The target is a Thoeris anti-defense Tad2 family protein from Bacilli.

Target sequence: MTFGKAFELIKGDGTLKMRLPFWHKNTYVNFAVDYFTSAYLVVHSDKGIVPWTPTYPEMFSDEWEVSQMEKD

Starting nanobody, numbered sequentially along the chain: EVQLVESGGGVVQPGGSLRLSCVASRISFGIYNMAWYRQTPGNQRDWLATIMSDGSTYYADSVKGRFTVSRDNAKNTVYLQMNSLRPEDTALYYCRDYNYGYWGQGTLVTVSS

Computed backbone of the complex, before any changes:
């Protein structure tokens, strides 16, 4: 799916994640909300969780996949 | 105030089918993305399917090919057609509005022999 469709899905549900197929399997992006109620994207990886912004190739990709994060 | 009302739940045998409905009140339904979820006791709600305002649809891998989401904007209704039902599909089924984040009260589906 396009970046825009994947973004709409994960924006509506913080338990959803998006990733590109060639990323390491533990690497994904989801929505986070700070205490100011501002939403932003974070990338999860084996090295931690950090704020994320897409590159232009990522924004124009149509290979995005969405799934639900596992609880525990 | 927005209300979402799910219906169509019941008891069905394995391999059977059910069609769930979700009716929205007091909103212009055609501008909202809508989704179906289910929940078993002690677990988080599982995302099943989303239908966008433009009619595009997306499914969780666990239900892809068995469940179909559709909408009738004239009736402010979203449907979930569930085919090839399995005992693990037993859950409380919810619809959700992605714009305001409203939830319905849920409709119970029981799949047992």
């Amino acid at each position: 799916m396009t970046f825009g469709k994947a973004f709409e899905l994960i924006k509506g549900d913080g338990t959803l994640k998006m990733r590109l197929p060639f990323w390491h399997k533990n690497t994904y992006v989801n929505f986070a909300v700070d205490y100011f109620t501002s939403a932003y994207l974070v990338v999860h990886s084996d090295k931690g969780i950090v704020p994320w912004t897409p590159t232009y190739p990522e924004m124009f990709s149509d290979e995005w996949e969405v799934s639900q994060m596992e609880k525990d | 105030e927005v209300q979402l009302v799910e219906s169509g739940g019941g008891v069905v045998q394995p391999g059977g089918s059910l069609r769930l409905s979700c009716v929205a009140s007091r909103i212009s339904f055609g501008i909202y993305n809508m989704a179906w979820y289910r929940q078993t006791p002690g677990n988080q709600r599982d995302w099943l399917a989303t239908i966008m305002s433009d009619g595009s649809t997306y499914y969780a891998d666990s239900v892809k090919g068995r469940f179909t989401v559709s909408r009738d904007n004239a009736k402010n209704t979203v449907y979930l057609q569930m085919n090839s039902l399995r005992p693990e599909d037993t859950a409380l089924y919810y619809c959700r509005d992605y714009n305001y984040g409203y939830w319905g009260q849920g409709t119970l589906v029981t799949v047992s022999s």

Every structure here, and the effect of every edit, is computed rather than measured.

The first edit is S56D, in the nanobody's CDR2, where the serine only grazes K5 on a target helix. Swapped into the starting design, it leaves predicted binding about the same. D56 forms a salt bridge with K5, but the binder's D54 already pairs with that lysine, so another acid may add little. The starting design remains the incumbent.

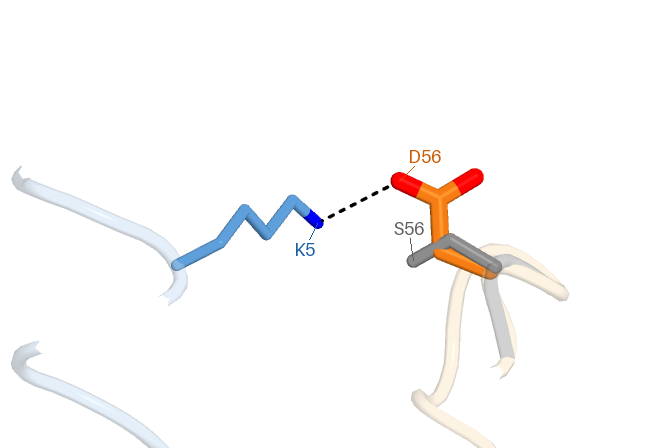
S56D beside target K5, with the old side chain in gray, the new one in orange and target residues in blue. These views use one predicted model apiece and draw its polar contacts as dashes; some don't hold up in repeat predictions, and the text doesn't count them.

R96L and Y98K come together in CDR3, where R96 hydrogen-bonds to the target's G12 backbone and Y98 rests against its L9 and G12. All told, this variant is predicted to bind far more weakly. It has no reliable placement on the target. Leucine's side chain cannot hydrogen-bond and lysine brings charge near a greasy residue, so either could be responsible.

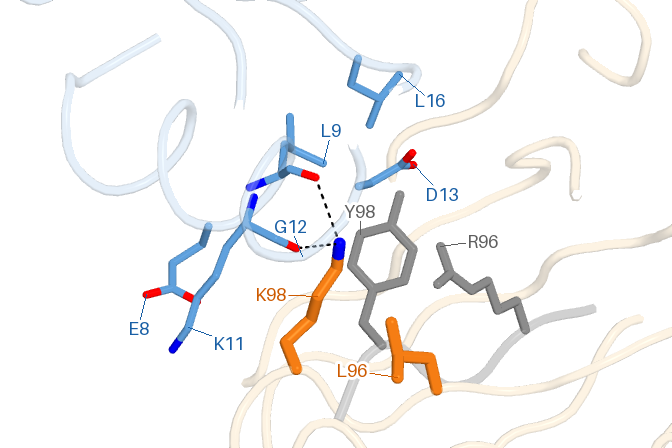
R96L and Y98K with target E8, L9, K11, G12, D13 and L16.

M52R replaces a CDR2 methionine that leans on target L9. Predicted binding worsens sharply. No dependable pose emerges, but I suspect a charged side chain is a poor partner for that leucine, especially with the target's positive K5 nearby.

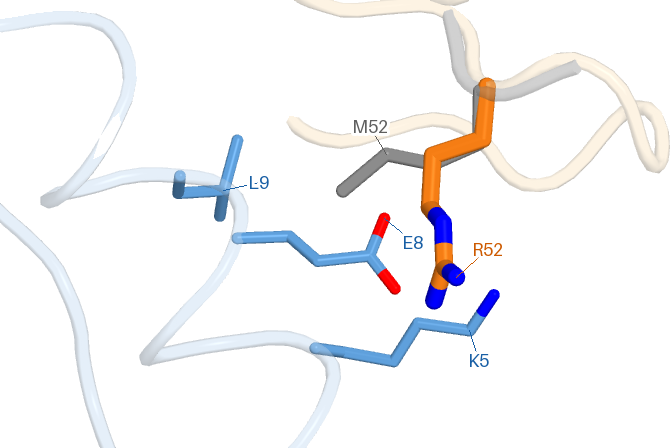
M52R laid onto the earlier design's pose, with target K5, E8 and L9.

S56D returns alongside Y98H, replacing the serine at the edge of target K5 and the tyrosine over target L9 and G12. If I had to sum up the prediction in a word, it'd be better. D56 again pairs with K5, while H98 stays against G12 and hydrogen-bonds to the L9 backbone. Since S56D alone was neutral, the histidine probably makes the difference, though it may need the aspartate. Both edits enter the incumbent.

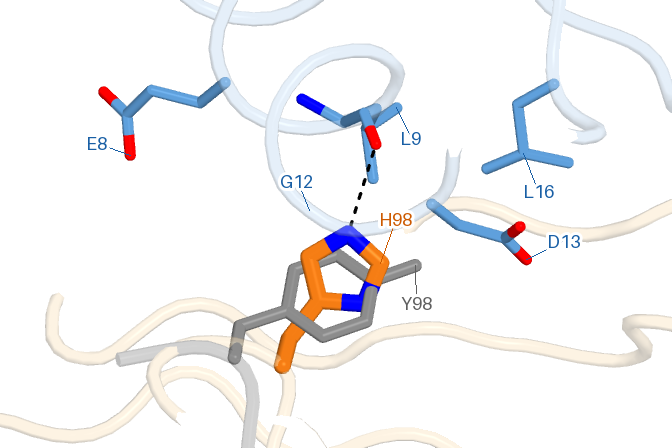
Y98H with target E8, L9, G12, D13 and L16.

Y58N and R96Y remove a CDR2 ring that covers target M1, K5 and L9, along with the arginine that reaches the target's G12 backbone. Swapped into the incumbent, the pair badly impairs predicted binding. The pose becomes uncertain. Lost nonpolar surface and a lost hydrogen bond are both plausible causes.

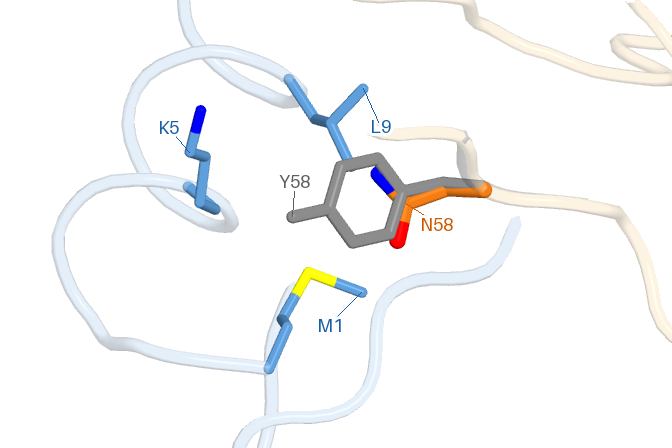
Y58N laid onto the earlier design's pose, with target M1, K5 and L9.

R96F alters only the arginine bonded to the target's G12 backbone. All told, this variant is expected to bind more weakly. F96 just brushes G12, and the binder's H98 loses its packing there. H98 gains a hydrogen bond to the target's K11 backbone and the binder's M52 now touches target E8, but these apparently don't make up for a ring that cannot donate arginine's hydrogen bond.

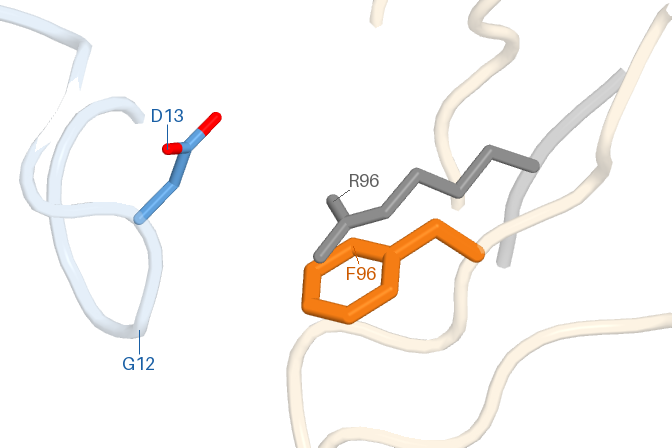
R96F with target G12 and D13.

D56N turns the aspartate paired with target K5 into its neutral amide. Modelled binding falls steeply. The variant has no trustworthy pose. Because the shape hardly changes, lost charge is the natural suspect, although neutral serine did as well as aspartate before Y98H arrived.

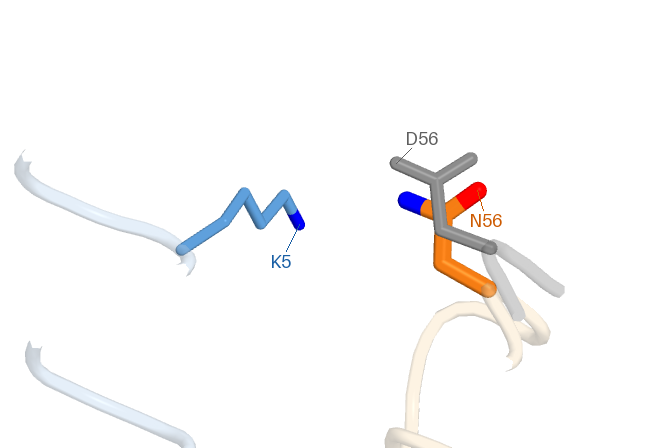
D56N beside target K5.

D56V puts a branched, nonpolar side chain in place of the same partner of target K5. In a word or two, the prediction is much worse. The nanobody finds no settled position, perhaps because valine offers the lysine's charged tip nothing.

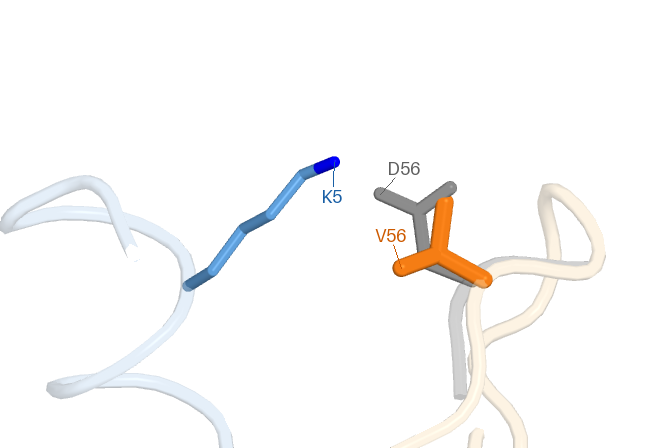
D56V beside target K5.

D54S and H98N change CDR2's other partner for target K5, plus the histidine that bonds to the target's L9 backbone and sits against G12. Put into the incumbent, they greatly weaken predicted binding. With no reliable pose, I can't separate losing the charge from losing the ring.

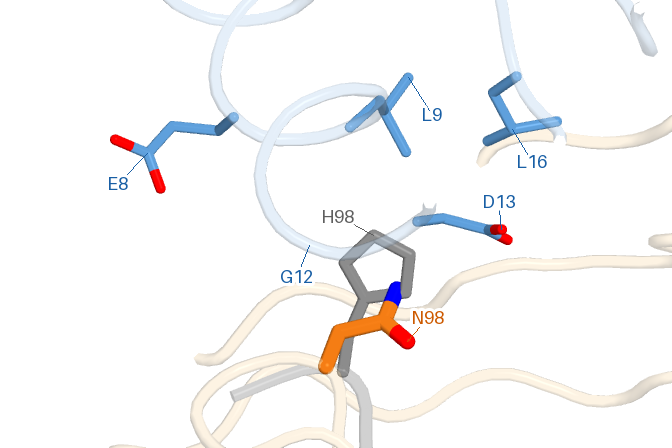
H98N with target E8, L9, G12, D13 and L16.

D54P and Y58S replace that same salt bridge to target K5 and the tyrosine spanning target M1, K5 and L9. Overall, the variant is computed to bind far more weakly. Its placement is unresolved. Proline could distort CDR2 as well as removing the charge, and serine covers much less than tyrosine.

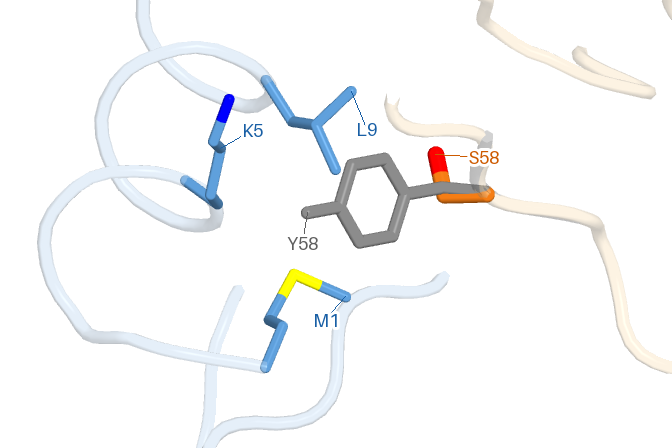
Y58S laid onto the earlier design's pose, with target M1, K5 and L9.

D56L trades the aspartate's salt bridge to target K5 for a larger hydrophobic side chain. Predicted binding drops a long way. L56 does lie against K5, and the binder's M52 picks up target E8, while H98 comes away from target G12. Simply touching the lysine seems no substitute for pairing with its charge.

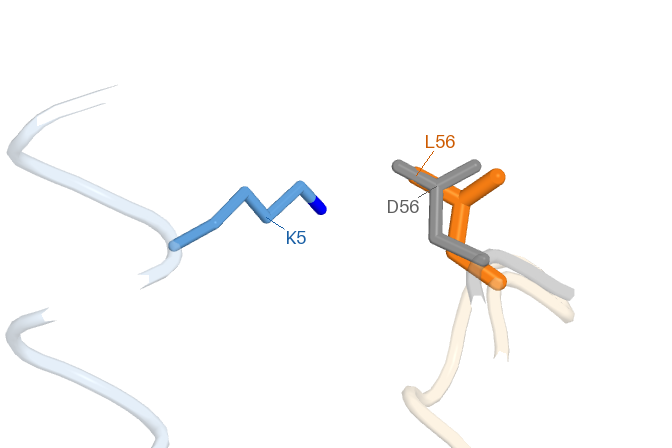
D56L beside target K5.

D56H tries a polar ring in place of the acid facing target K5. My summary of this prediction would be far worse. No convincing pose appears. Histidine can hydrogen-bond, but it is bulkier and lacks the negative charge, which fits the other replacements of D56.

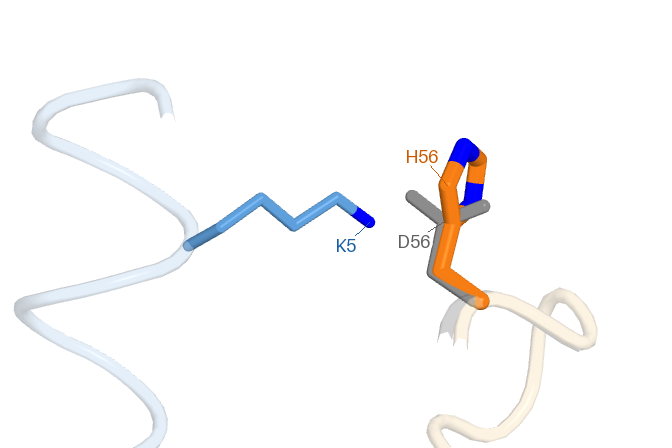
D56H beside target K5.

R96E reverses the charge of the residue bonded to the target's G12 backbone. Swapped into the incumbent, it severely impairs modelled binding. E96 makes no lasting contact with the target, and N33 in the binder's CDR1 loses its hydrogen bond to target E8. Glutamate cannot donate to a backbone carbonyl and may be repelled by target D13, which could explain why it costs more than phenylalanine.

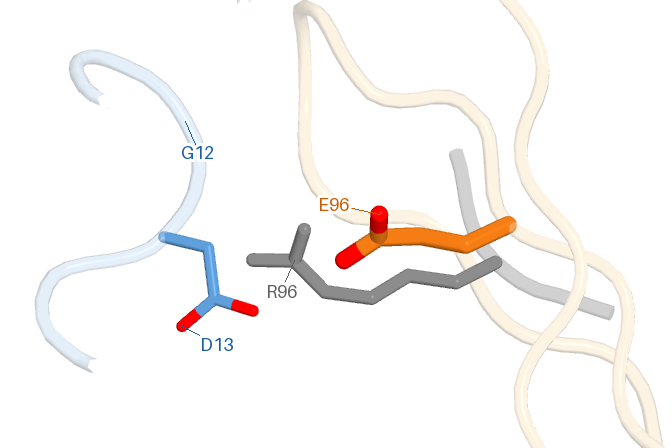
R96E with target G12 and D13.

D54F, on its own, puts an aromatic ring where the aspartate pairs with target K5. All told, predicted binding is much weaker. The pose is unreliable, and either the missing charge or the added bulk could be why.

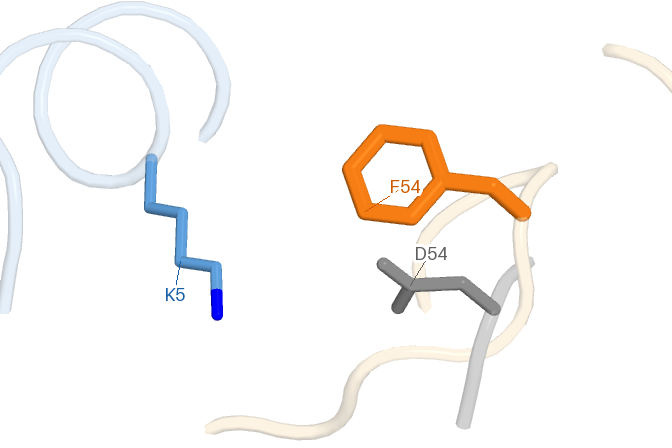
D54F beside target K5.

D54T swaps that partner of target K5 for a small, polar residue. Expected binding worsens greatly. Again no pose can be trusted. Threonine is close to aspartate in size, so charge looks like the common thread at position 54, and D56 apparently can't cover for it.

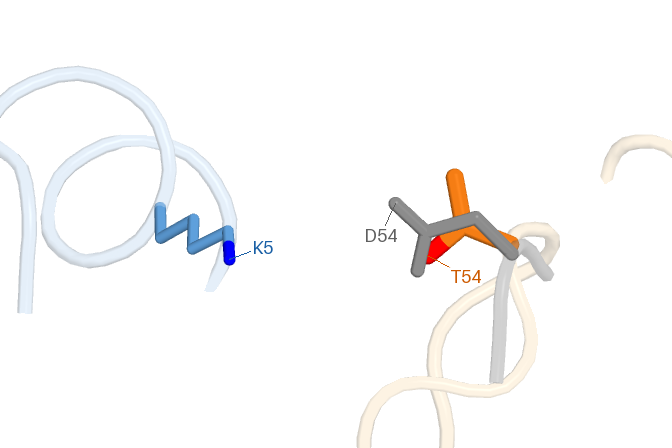
D54T beside target K5.

M52S shortens the side chain resting on target L9. If I had to sum up the prediction, it'd be much worse. The nanobody has no clear placement. Serine probably leaves the leucine uncovered, and together with M52R this suggests the position needs substantial nonpolar surface.

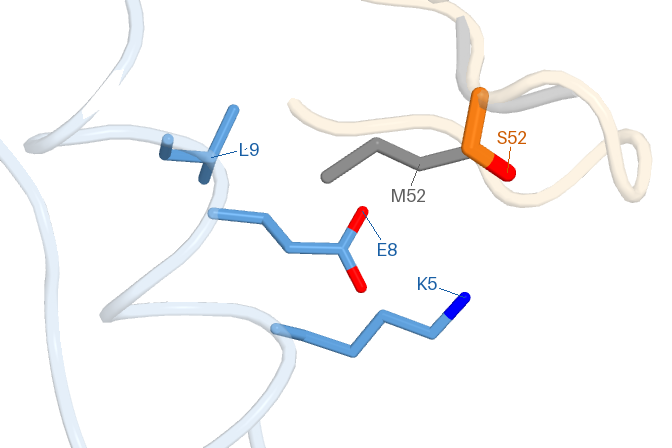
M52S laid onto the earlier design's pose, with target K5, E8 and L9.

T50V and Y58K alter two CDR2 residues, the threonine touching target L9 and the tyrosine across target M1, K5 and L9. Added to the incumbent, they sharply reduce predicted binding. There is no dependable pose to inspect. A lysine beside the target's K5 looks unfavorable, but the milder valine edit can't be cleared.

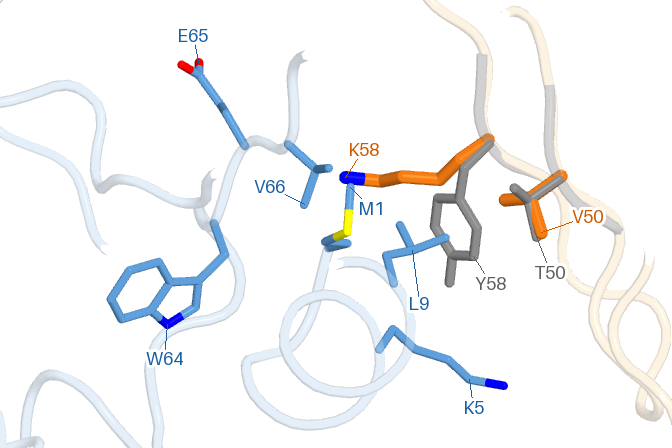
T50V and Y58K laid onto the earlier design's pose, with target M1, K5, L9, W64, E65 and V66.

N33K and Y58L replace the asparagine that hydrogen-bonds to target E8 and the ring over target M1, K5 and L9. Taken together, they are predicted to bind far more weakly. The pose is undetermined. Lysine could in principle pair with E8 and leucine is still greasy, so shape may be the problem at either site.

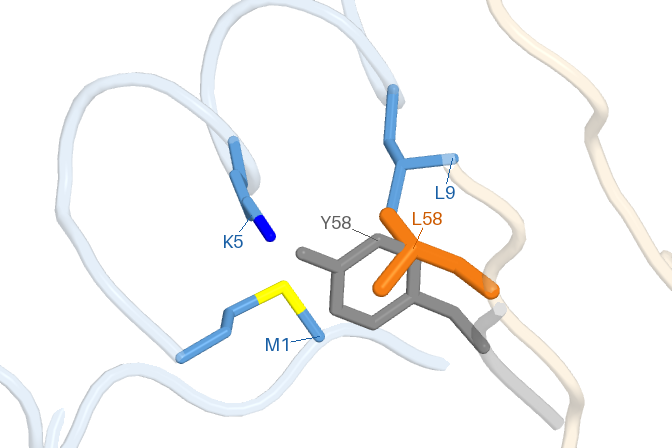
Y58L with target M1, K5 and L9.

M52F puts an aromatic ring in place of the methionine on target L9. Predicted binding improves. F52 keeps L9 and also lies against target K5 and E8, although the binder's N33 loses its hydrogen bond to E8. A broad, flat side chain probably covers this face of the helix well enough to outweigh that loss. The edit joins the incumbent.

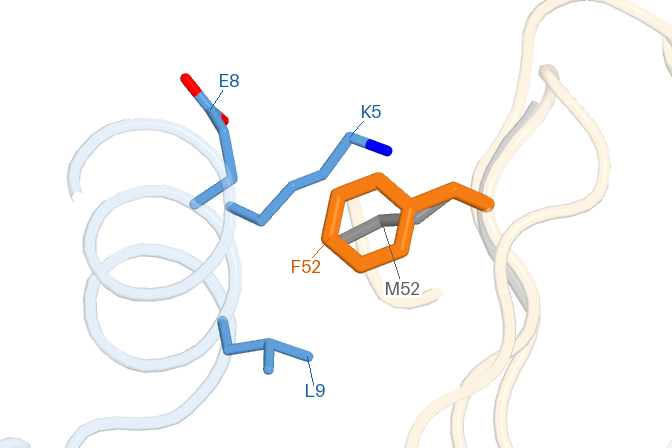
M52F with target K5, E8 and L9.

The best design overall carries M52F, S56D and Y98H. It is predicted to bind far better than the start, with moderate confidence in the modelled interface.

Final sequence: EVQLVESGGGVVQPGGSLRLSCVASRISFGIYNMAWYRQTPGNQRDWLATIFSDGDTYYADSVKGRFTVSRDNAKNTVYLQMNSLRPEDTALYYCRDHNYGYWGQGTLVTVSS

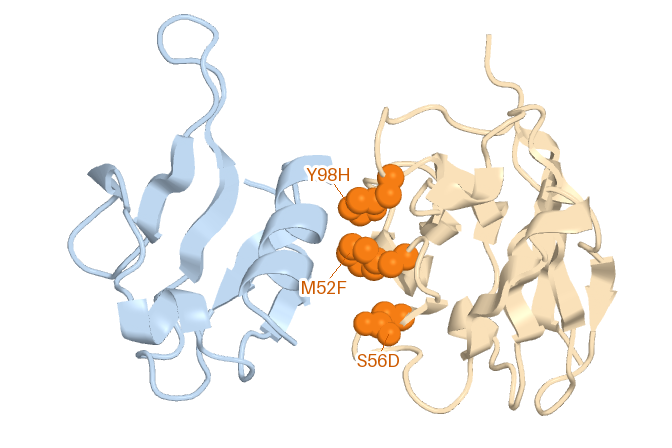
The whole final complex, with the target in pale blue, the binder in pale orange and the side chains that differ from the start as orange spheres.

The predictions favor a binder that covers the target's helix around L9 and meets K5 with negative charge. On the binder, that means a large nonpolar side chain at 52, with phenylalanine the best tried, and aspartates at 54 and 56, although D56 shows its value only once H98 is present. In CDR3, they favor arginine at 96 and histidine at 98, hydrogen-bonding to the target backbone at G12 and L9.

I would keep Y58 and T50 too, though they were only changed in paired edits. The framework contacts are untested: binder Y37 with target D13, Q44 with K71, R45 with Q68, and W47 with L16 and Q68. The predictions argue against removing either acid from the final design, putting arginine or serine at 52, and giving up R96, especially for a negative charge.